Q: A tyrosine lies among leucines and isoleucines on one face of the target, A-type ATP synthase subunit E from Methanococcoides burtonii.

The target sequence is: MGLETVIKDIMSAAQTEVNVINADADAEVSQILDDARQTAKKIMGDRLAKAEDDIKRLRQQEISSANLEVKRAMLNARKEVLDKVYNNAIDSIVSLPGSKQEELLKAIIDENDSNGSNIYSNKDSEKLVRKLSSLEYAGNIDCIGGLTIENSDGTVRLDYTYDMILKNVNEQSLKQTSDILFG

The starting minibinder, 72 residues long, is: SKNEVIADVLAMLFEVELYMRRGGRGRSPELAARVLAAIRAYLEARLGSDDPDPEELARKEEELRRAMREFR

Here is the predicted structure of the unmutated complex.
Amino acid sequence: MGLETVIKDIMSAAQTEVNVINADADAEVSQILDDARQTAKKIMGDRLAKAEDDIKRLRQQEISSANLEVKRAMLNARKEVLDKVYNNAIDSIVSLPGSKQEELLKAIIDENDSNGSNIYSNKDSEKLVRKLSSLEYAGNIDCIGGLTIENSDGTVRLDYTYDMILKNVNEQSLKQTSDILFG
Amino acid sequence: SKNEVIADVLAMLFEVELYMRRGGRGRSPELAARVLAAIRAYLEARLGSDDPDPEELARKEEELRRAMREFR
Repeated sequence: MGLETVIKDIMSAAQTEVNVINADADAEVSQILDDARQTAKKIMGDRLAKAEDDIKRLRQQEISSANLEVKRAMLNARKEVLDKVYNNAIDSIVSLPGSKQEELLKAIIDENDSNGSNIYSNKDSEKLVRKLSSLEYAGNIDCIGGLTIENSDGTVRLDYTYDMILKNVNEQSLKQTSDILFG
Repeated sequence: SKNEVIADVLAMLFEVELYMRRGGRGRSPELAARVLAAIRAYLEARLGSDDPDPEELARKEEELRRAMREFR
């Protein structure tokens, strides 16, 4: 067994050991980089998932807000139609022939002339009210028709204006009117 | 024109309310109730379907007119 062979065997074993150390170091570096890449992918994925959830919440809020706006617009449109119906009823009452206007005013006056001292109407009805009532005509009021009656000291006032009567009828009928029109 | 029919009905209800509200012992709640029933029947016949029966509608309209005359 020659000295050259022993030296050659020692150097070959040392080279093999160096190669193993370098391979282990390379594998450790690769593992650290892979772990860092997987961590970065997880952070990115989590941030994208959160952004998607935030977008979903914002979209749901927008849909809910749009639904409320549609409902408000529908209620406003219904109110406009109901106002037109009410105004048409006013026009019908104001357009009643003079003989019918006299009949209605007489019906009120005959039951209430003994209950007061002062009577009021709009200007257009003044002549007729003076004709029909023995009460003192105390002035004009702003109304579409009808009359009011007061006692002598003004502490009691009876409101028979067409405005108040029709308003009450319209309010009492509002559900039925809405059901017929929109139901 | 549902709007016009309802406006006409409101004018009839206005007249009933005026007579009932005026006070005194001459009011007839029974006749007022008949007018209200006739109004309801008329509305159902006229607006209750898209294709009202003309004969039934004419009957309900005449019944309403009669009830109003008797009330007045």

How do they meet?

A: The binder's first helix lies across a mostly helical site that includes that tyrosine, Tyr162. All structures and binding effects here are computed rather than measured. In what follows, residues numbered above 72 are the target's and the rest are the binder's.

Q: Does alanine in place of Asn3, together with asparagine in place of Leu13, sacrifice predicted binding strength?

A: No, predicted strength improves, and this mutant becomes the running best. Asn3 rests against target Val85, whereas alanine only grazes Val85 and Leu181. Position 13 touches Val169 either way. The contacts don't explain the gain, and neither edit can take sole credit.

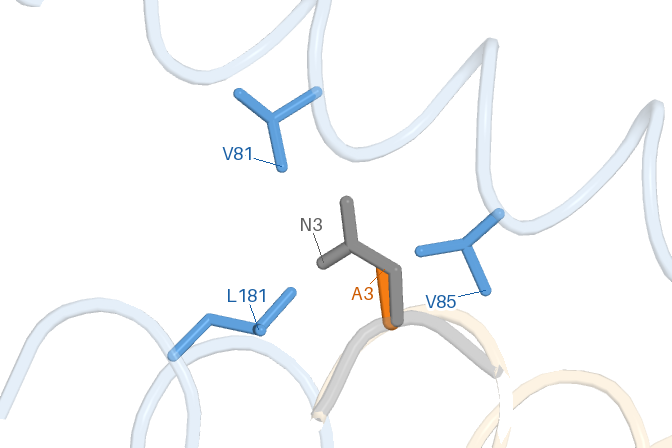
Alanine (orange) in place of Asn3 (gray), with target Val81, Val85 and Leu181 in blue. Each close-up shows one of several predicted models, with close polar atoms joined by dashes; the text goes by what most predictions agree on, which may be fewer bonds.

Q: Is isoleucine in place of Ala3 expected to enhance or reduce affinity?

A: It is expected to enhance it slightly, and it is kept. The larger side chain settles against target Val81, Lys84 and Val85, so extra nonpolar contact may help a little.

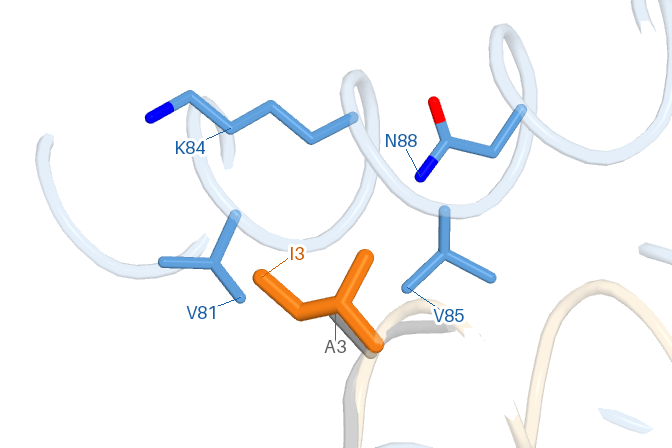
Isoleucine in place of Ala3, with target Val81, Lys84, Val85 and Asn88.

Q: Real talk, is isoleucine in place of Arg21 bad news for binding?

A: Yes, predicted binding suffers, so Arg21 stays. Isoleucine keeps target Tyr160 and Ile165 but loses Met164, and the binder's Arg22 loses its packing and hydrogen bond with Ala107. A side chain branched so near the backbone may fit awkwardly here.

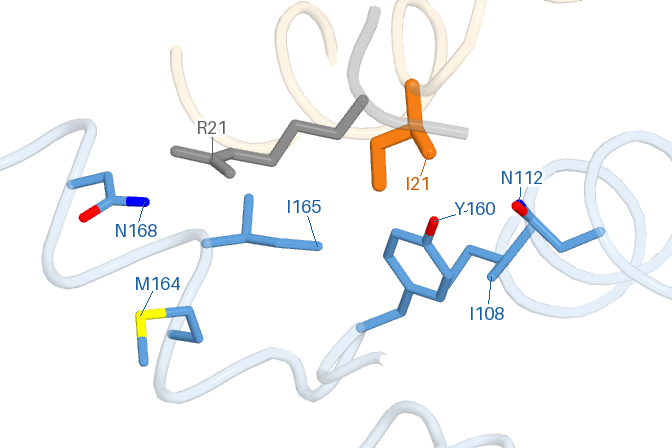
Isoleucine in place of Arg21, with target residues including Tyr160, Met164 and Ile165.

Q: Does glutamine in place of Arg21 sacrifice binding strength?

A: No, computed strength is preserved, though without a gain the edit is dropped. Glutamine keeps only Tyr160, and Arg22 again loses its hydrogen bond. Losing that bond and Met164 therefore seems insufficient to explain isoleucine's result.

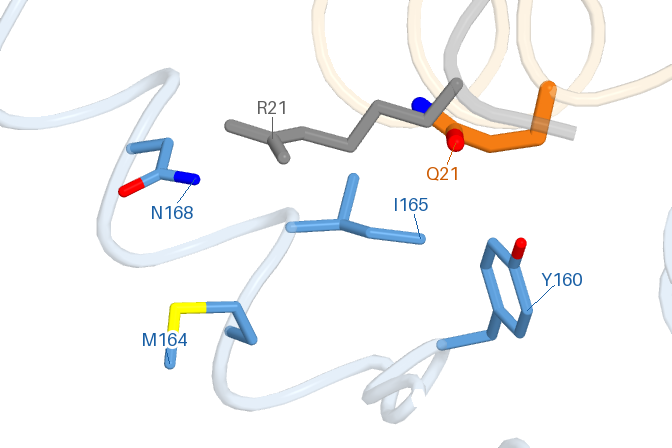
Glutamine in place of Arg21, with target Tyr160, Met164, Ile165 and Asn168.

Q: Should leucine in place of Ile6 enhance or reduce affinity?

A: It is expected to do neither, and Ile6 stays. Both isomers nestle against target Val85, Thr177, Ile180 and Leu181, a largely nonpolar patch that apparently accepts either shape.

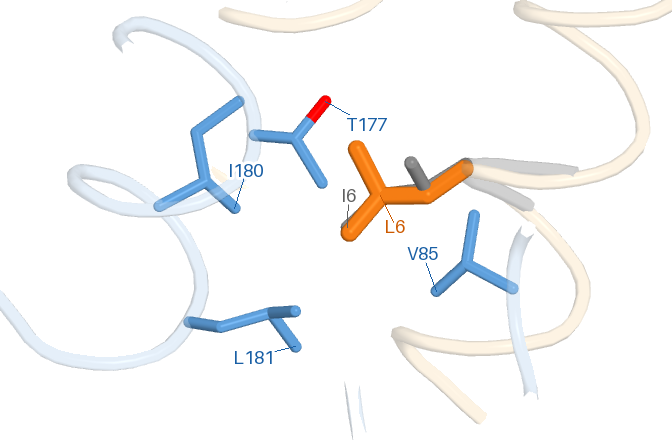
Leucine in place of Ile6, with target Val85, Thr177, Ile180 and Leu181.

Q: Is asparagine in place of Phe14 bad news for binding?

A: Yes, predicted binding suffers badly, and the mutant is discarded. The phenylalanine ring sits among target Ile93, Tyr162, Ile165 and Leu166. With asparagine, the binder cannot be placed reliably. A small polar amide is probably a poor filling for that oily pocket.

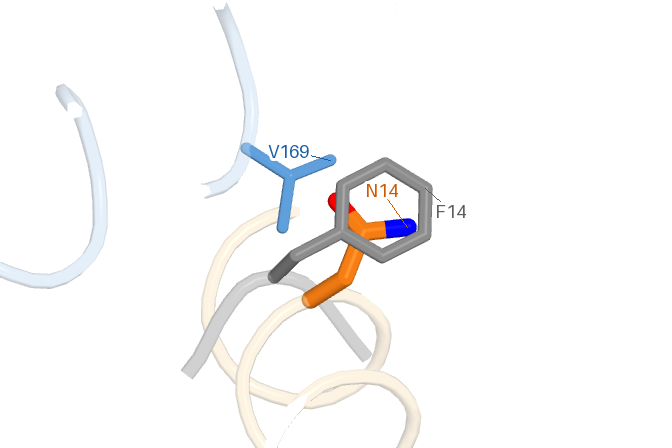
Asparagine in place of Phe14, with the old binder laid onto the new pose and target Val169 drawn.

Q: Does methionine in place of both Arg21 and Arg40 sacrifice strength?

A: No, modelled strength holds level, and both arginines stay. Met21 keeps target Tyr160 and Ile165 but loses Met164. On the binder's second helix, Met40 leans on Gln176, which arginine only brushes. The edits could each be neutral or could cancel out.

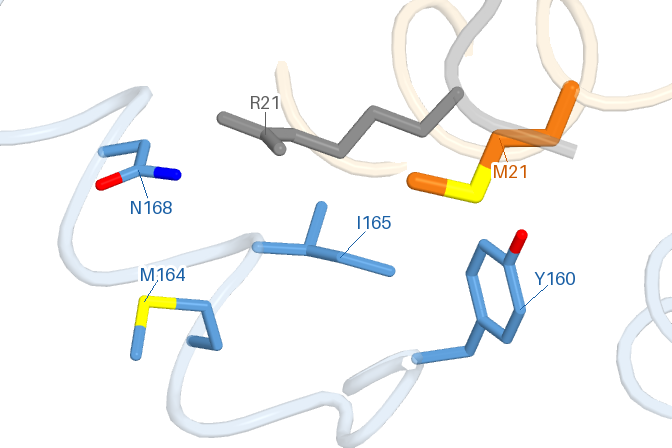
Methionine in place of Arg21, with target Tyr160, Met164, Ile165 and Asn168.

Q: Is alanine in place of Val35 expected to be affinity-enhancing or affinity-reducing?

A: It is expected to be slightly enhancing, and it joins the running best. Neither side chain at this second-helix position makes lasting contact with the target. Alanine favors helices more than valine does, so the benefit may lie in the binder's own fold.

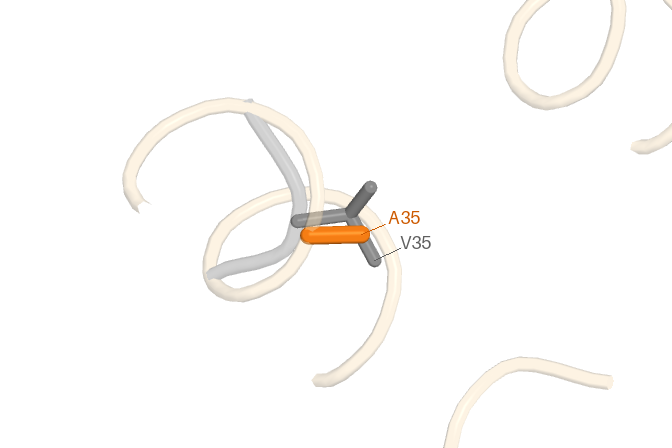
Alanine in place of Val35, with no target residue near enough to draw.

Q: Is alanine in place of Asn13 bad news?

A: No, the prediction is neutral, and Asn13 stays. Alanine only skims target Val169, suggesting that asparagine's closer contact there contributes little.

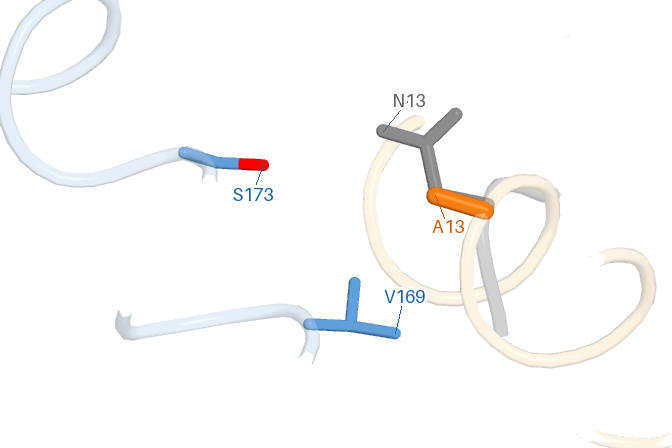
Alanine in place of Asn13, with target Val169 and Ser173.

Q: Does methionine in place of Leu18 sacrifice binding strength?

A: Yes, predicted strength falls, so Leu18 remains. Both touch target Leu104, Ile108, Tyr162 and Ile165, so the partners alone don't explain it. Leucine may fill this hydrophobic hollow more snugly than flexible methionine, though shifts in neighboring contacts could also matter.

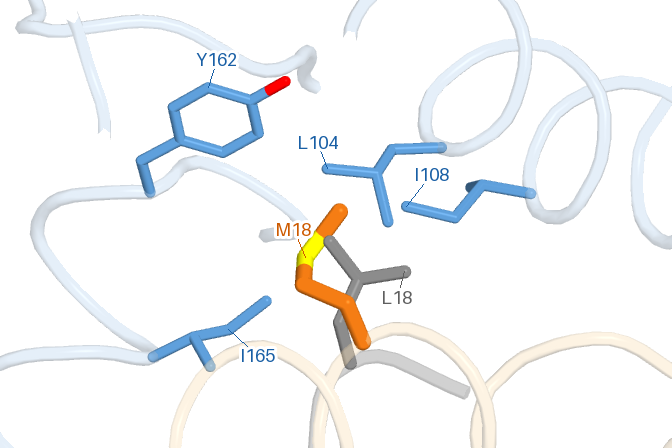
Methionine in place of Leu18, with target Leu104, Ile108, Tyr162 and Ile165.

Q: Should isoleucine in place of Glu17, plus glutamine in place of Arg21, enhance or reduce affinity?

A: Neither is expected, and the pair is dropped. Isoleucine meets target Ile165 and Val169 just as glutamate does, perhaps because glutamate's carbon stem already covers them adequately. Arg21 only brushes the target in the running best, as does glutamine in the mutant.

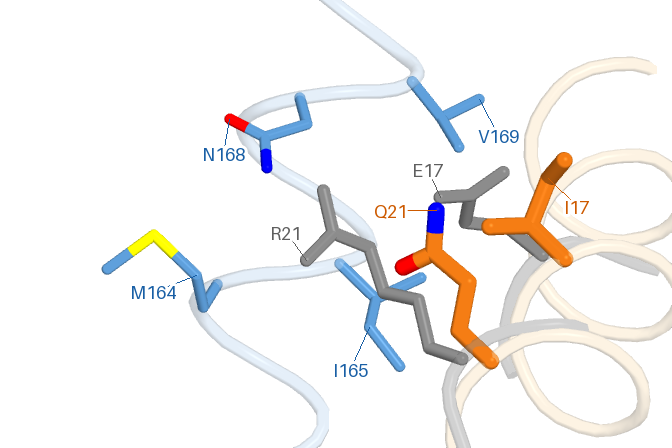
Isoleucine in place of Glu17 and glutamine in place of Arg21, with target Met164, Ile165, Asn168 and Val169.

Q: Frankly, is leucine in place of Phe14 bad news for binding?

A: Yes, computed binding suffers, and Phe14 stays. Leucine reaches the same target Ile93, Tyr162, Ile165 and Leu166, while the binder's Leu18 loses Leu104. Hydrophobicity alone seems insufficient, and the pocket probably prefers the larger, flat ring.

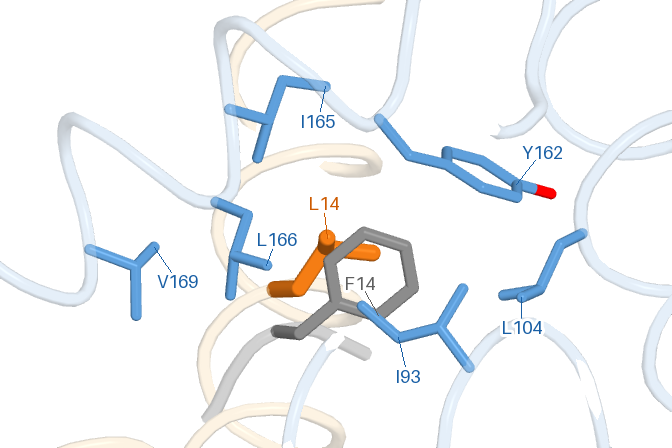
Leucine in place of Phe14, with target residues including Ile93, Tyr162, Ile165 and Leu166.

Q: Does serine in place of Asp8, with asparagine in place of Arg25, sacrifice strength?

A: No, predicted strength is preserved, and neither edit is adopted. Position 8 gives up a faint touch on target Ser92, and loop position 25 loses a backbone hydrogen bond with Glu111. Both contacts look dispensable.

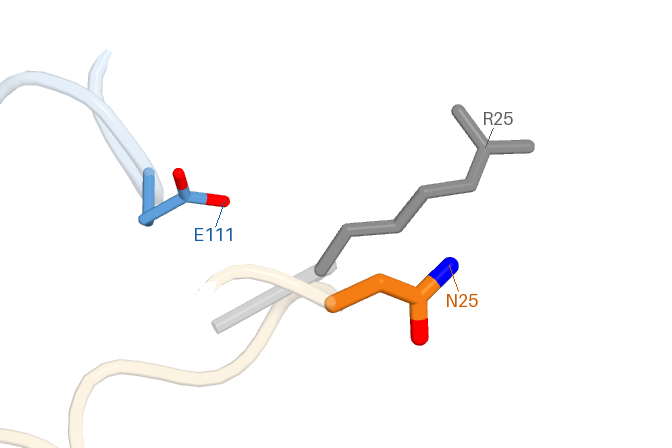
Asparagine in place of Arg25, with target Glu111.

Q: Is threonine in place of Ile3 expected to raise or lower affinity?

A: It is expected to do neither, so Ile3 stays. Threonine keeps target Val85 but lets go of Val81 and Lys84, so those extra contacts are probably worth little.

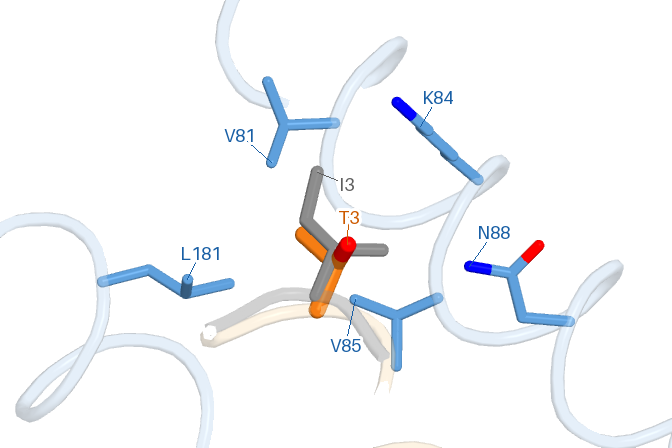
Threonine in place of Ile3, with target residues including Val81, Lys84 and Val85.

Q: Is arginine in place of Tyr19 bad news for binding?

A: No, the predicted news is neutral, and Tyr19 stays. Tyrosine hydrogen-bonds to target Glu103 and lies against Leu104 and Ala107. Arginine forms a salt bridge with Glu103 but comes near positively charged Lys100, so gains and losses may balance.

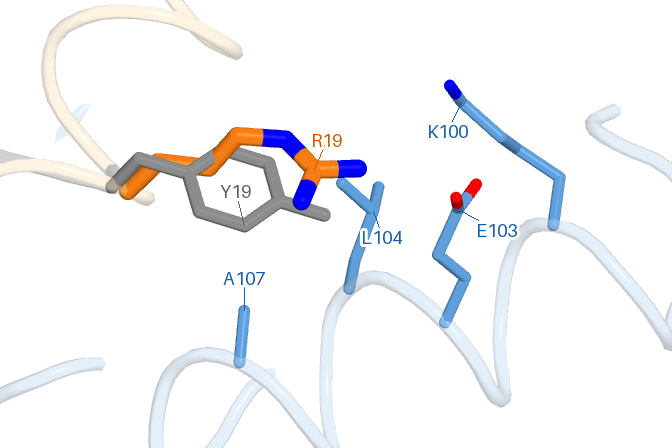
Arginine in place of Tyr19, with target Lys100, Glu103, Leu104 and Ala107.

Q: Does glutamate in place of Asn13 sacrifice binding strength?

A: No, predicted strength improves, and this mutant becomes the running best. Glutamate keeps target Val169 and adds a hydrogen bond to Ser173, while the binder's Arg40 settles against Gln176. Its longer reach plausibly brings an acceptor to a hydroxyl that asparagine and alanine leave unengaged.

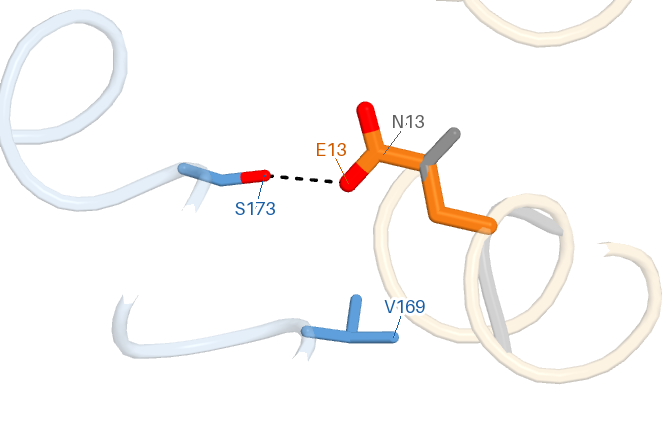
Glutamate in place of Asn13, with target Val169 and Ser173.

Q: Should serine in place of Arg21 enhance or reduce affinity?

A: Neither is expected, and Arg21 remains. Arginine grazes target Tyr160, Ile165 and Asn168, whereas serine has no stable partner, so contact from this position appears optional.

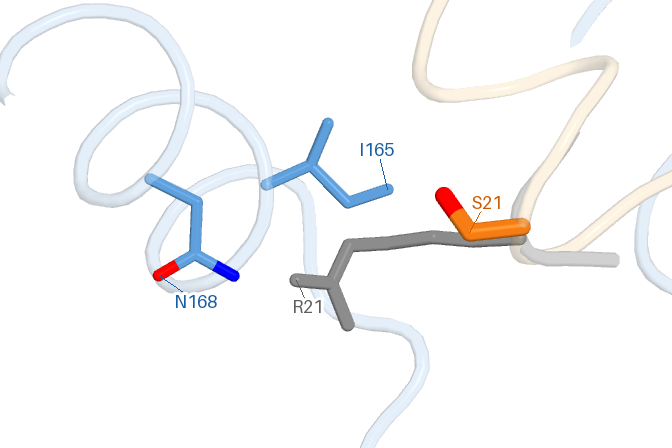
Serine in place of Arg21, with target Ile165 and Asn168.

Q: Is histidine in place of Phe14, with lysine in place of Tyr19, bad news?

A: Yes, predicted binding suffers severely, and both edits are discarded. No trustworthy arrangement emerges to replace phenylalanine's pocket contacts or tyrosine's bond to target Glu103. Polar histidine is the likelier cause, given the other mutants at position 14, but the edits aren't separated.

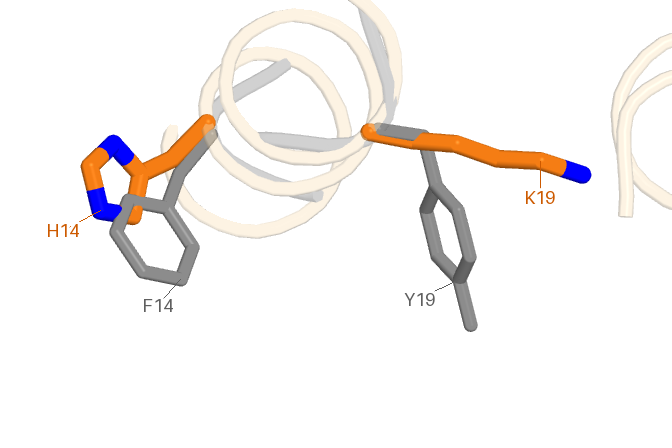
Histidine in place of Phe14 and lysine in place of Tyr19, with the old binder laid onto the new pose and no target residue near enough to draw.

Q: Which design is best overall?

A: The one with isoleucine in place of Asn3, glutamate in place of Leu13 and alanine in place of Val35. It is predicted to bind far better than the start, with a confidently modelled interface.

Its sequence is: SKIEVIADVLAMEFEVELYMRRGGRGRSPELAARALAAIRAYLEARLGSDDPDPEELARKEEELRRAMREFR

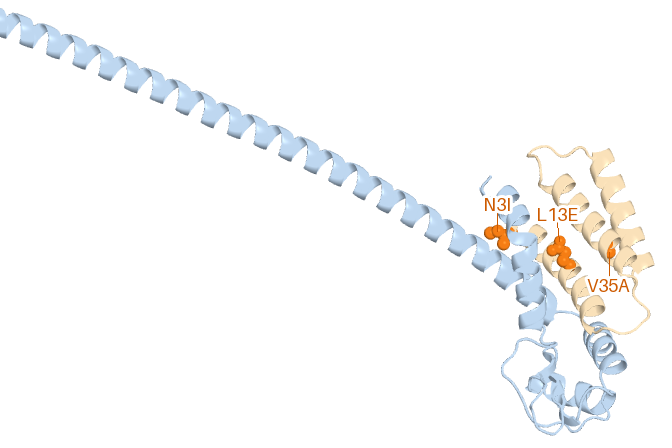
The final complex, with the target pale blue, the binder pale orange and the changed side chains Ile3, Glu13 and Ala35 as orange spheres.

Q: What does this target want from a binder?

A: The predictions favor a helix that presents phenylalanine at 14 and leucine at 18 to the hydrophobic surface around target Tyr162 and Ile165. Alongside, they favor glutamate at 13, within reach of Ser173. Position 6 takes isoleucine or leucine, isoleucine at 3 slightly beats alanine and ties with threonine, and alanine at 35 helps a little away from the interface. Positions 8, 17, 19, 21, 25 and 40 tolerate some change, although several are tested only in pairs. The predictions argue against methionine at 18, isoleucine at 21 and a smaller side chain at 14, above all a polar one.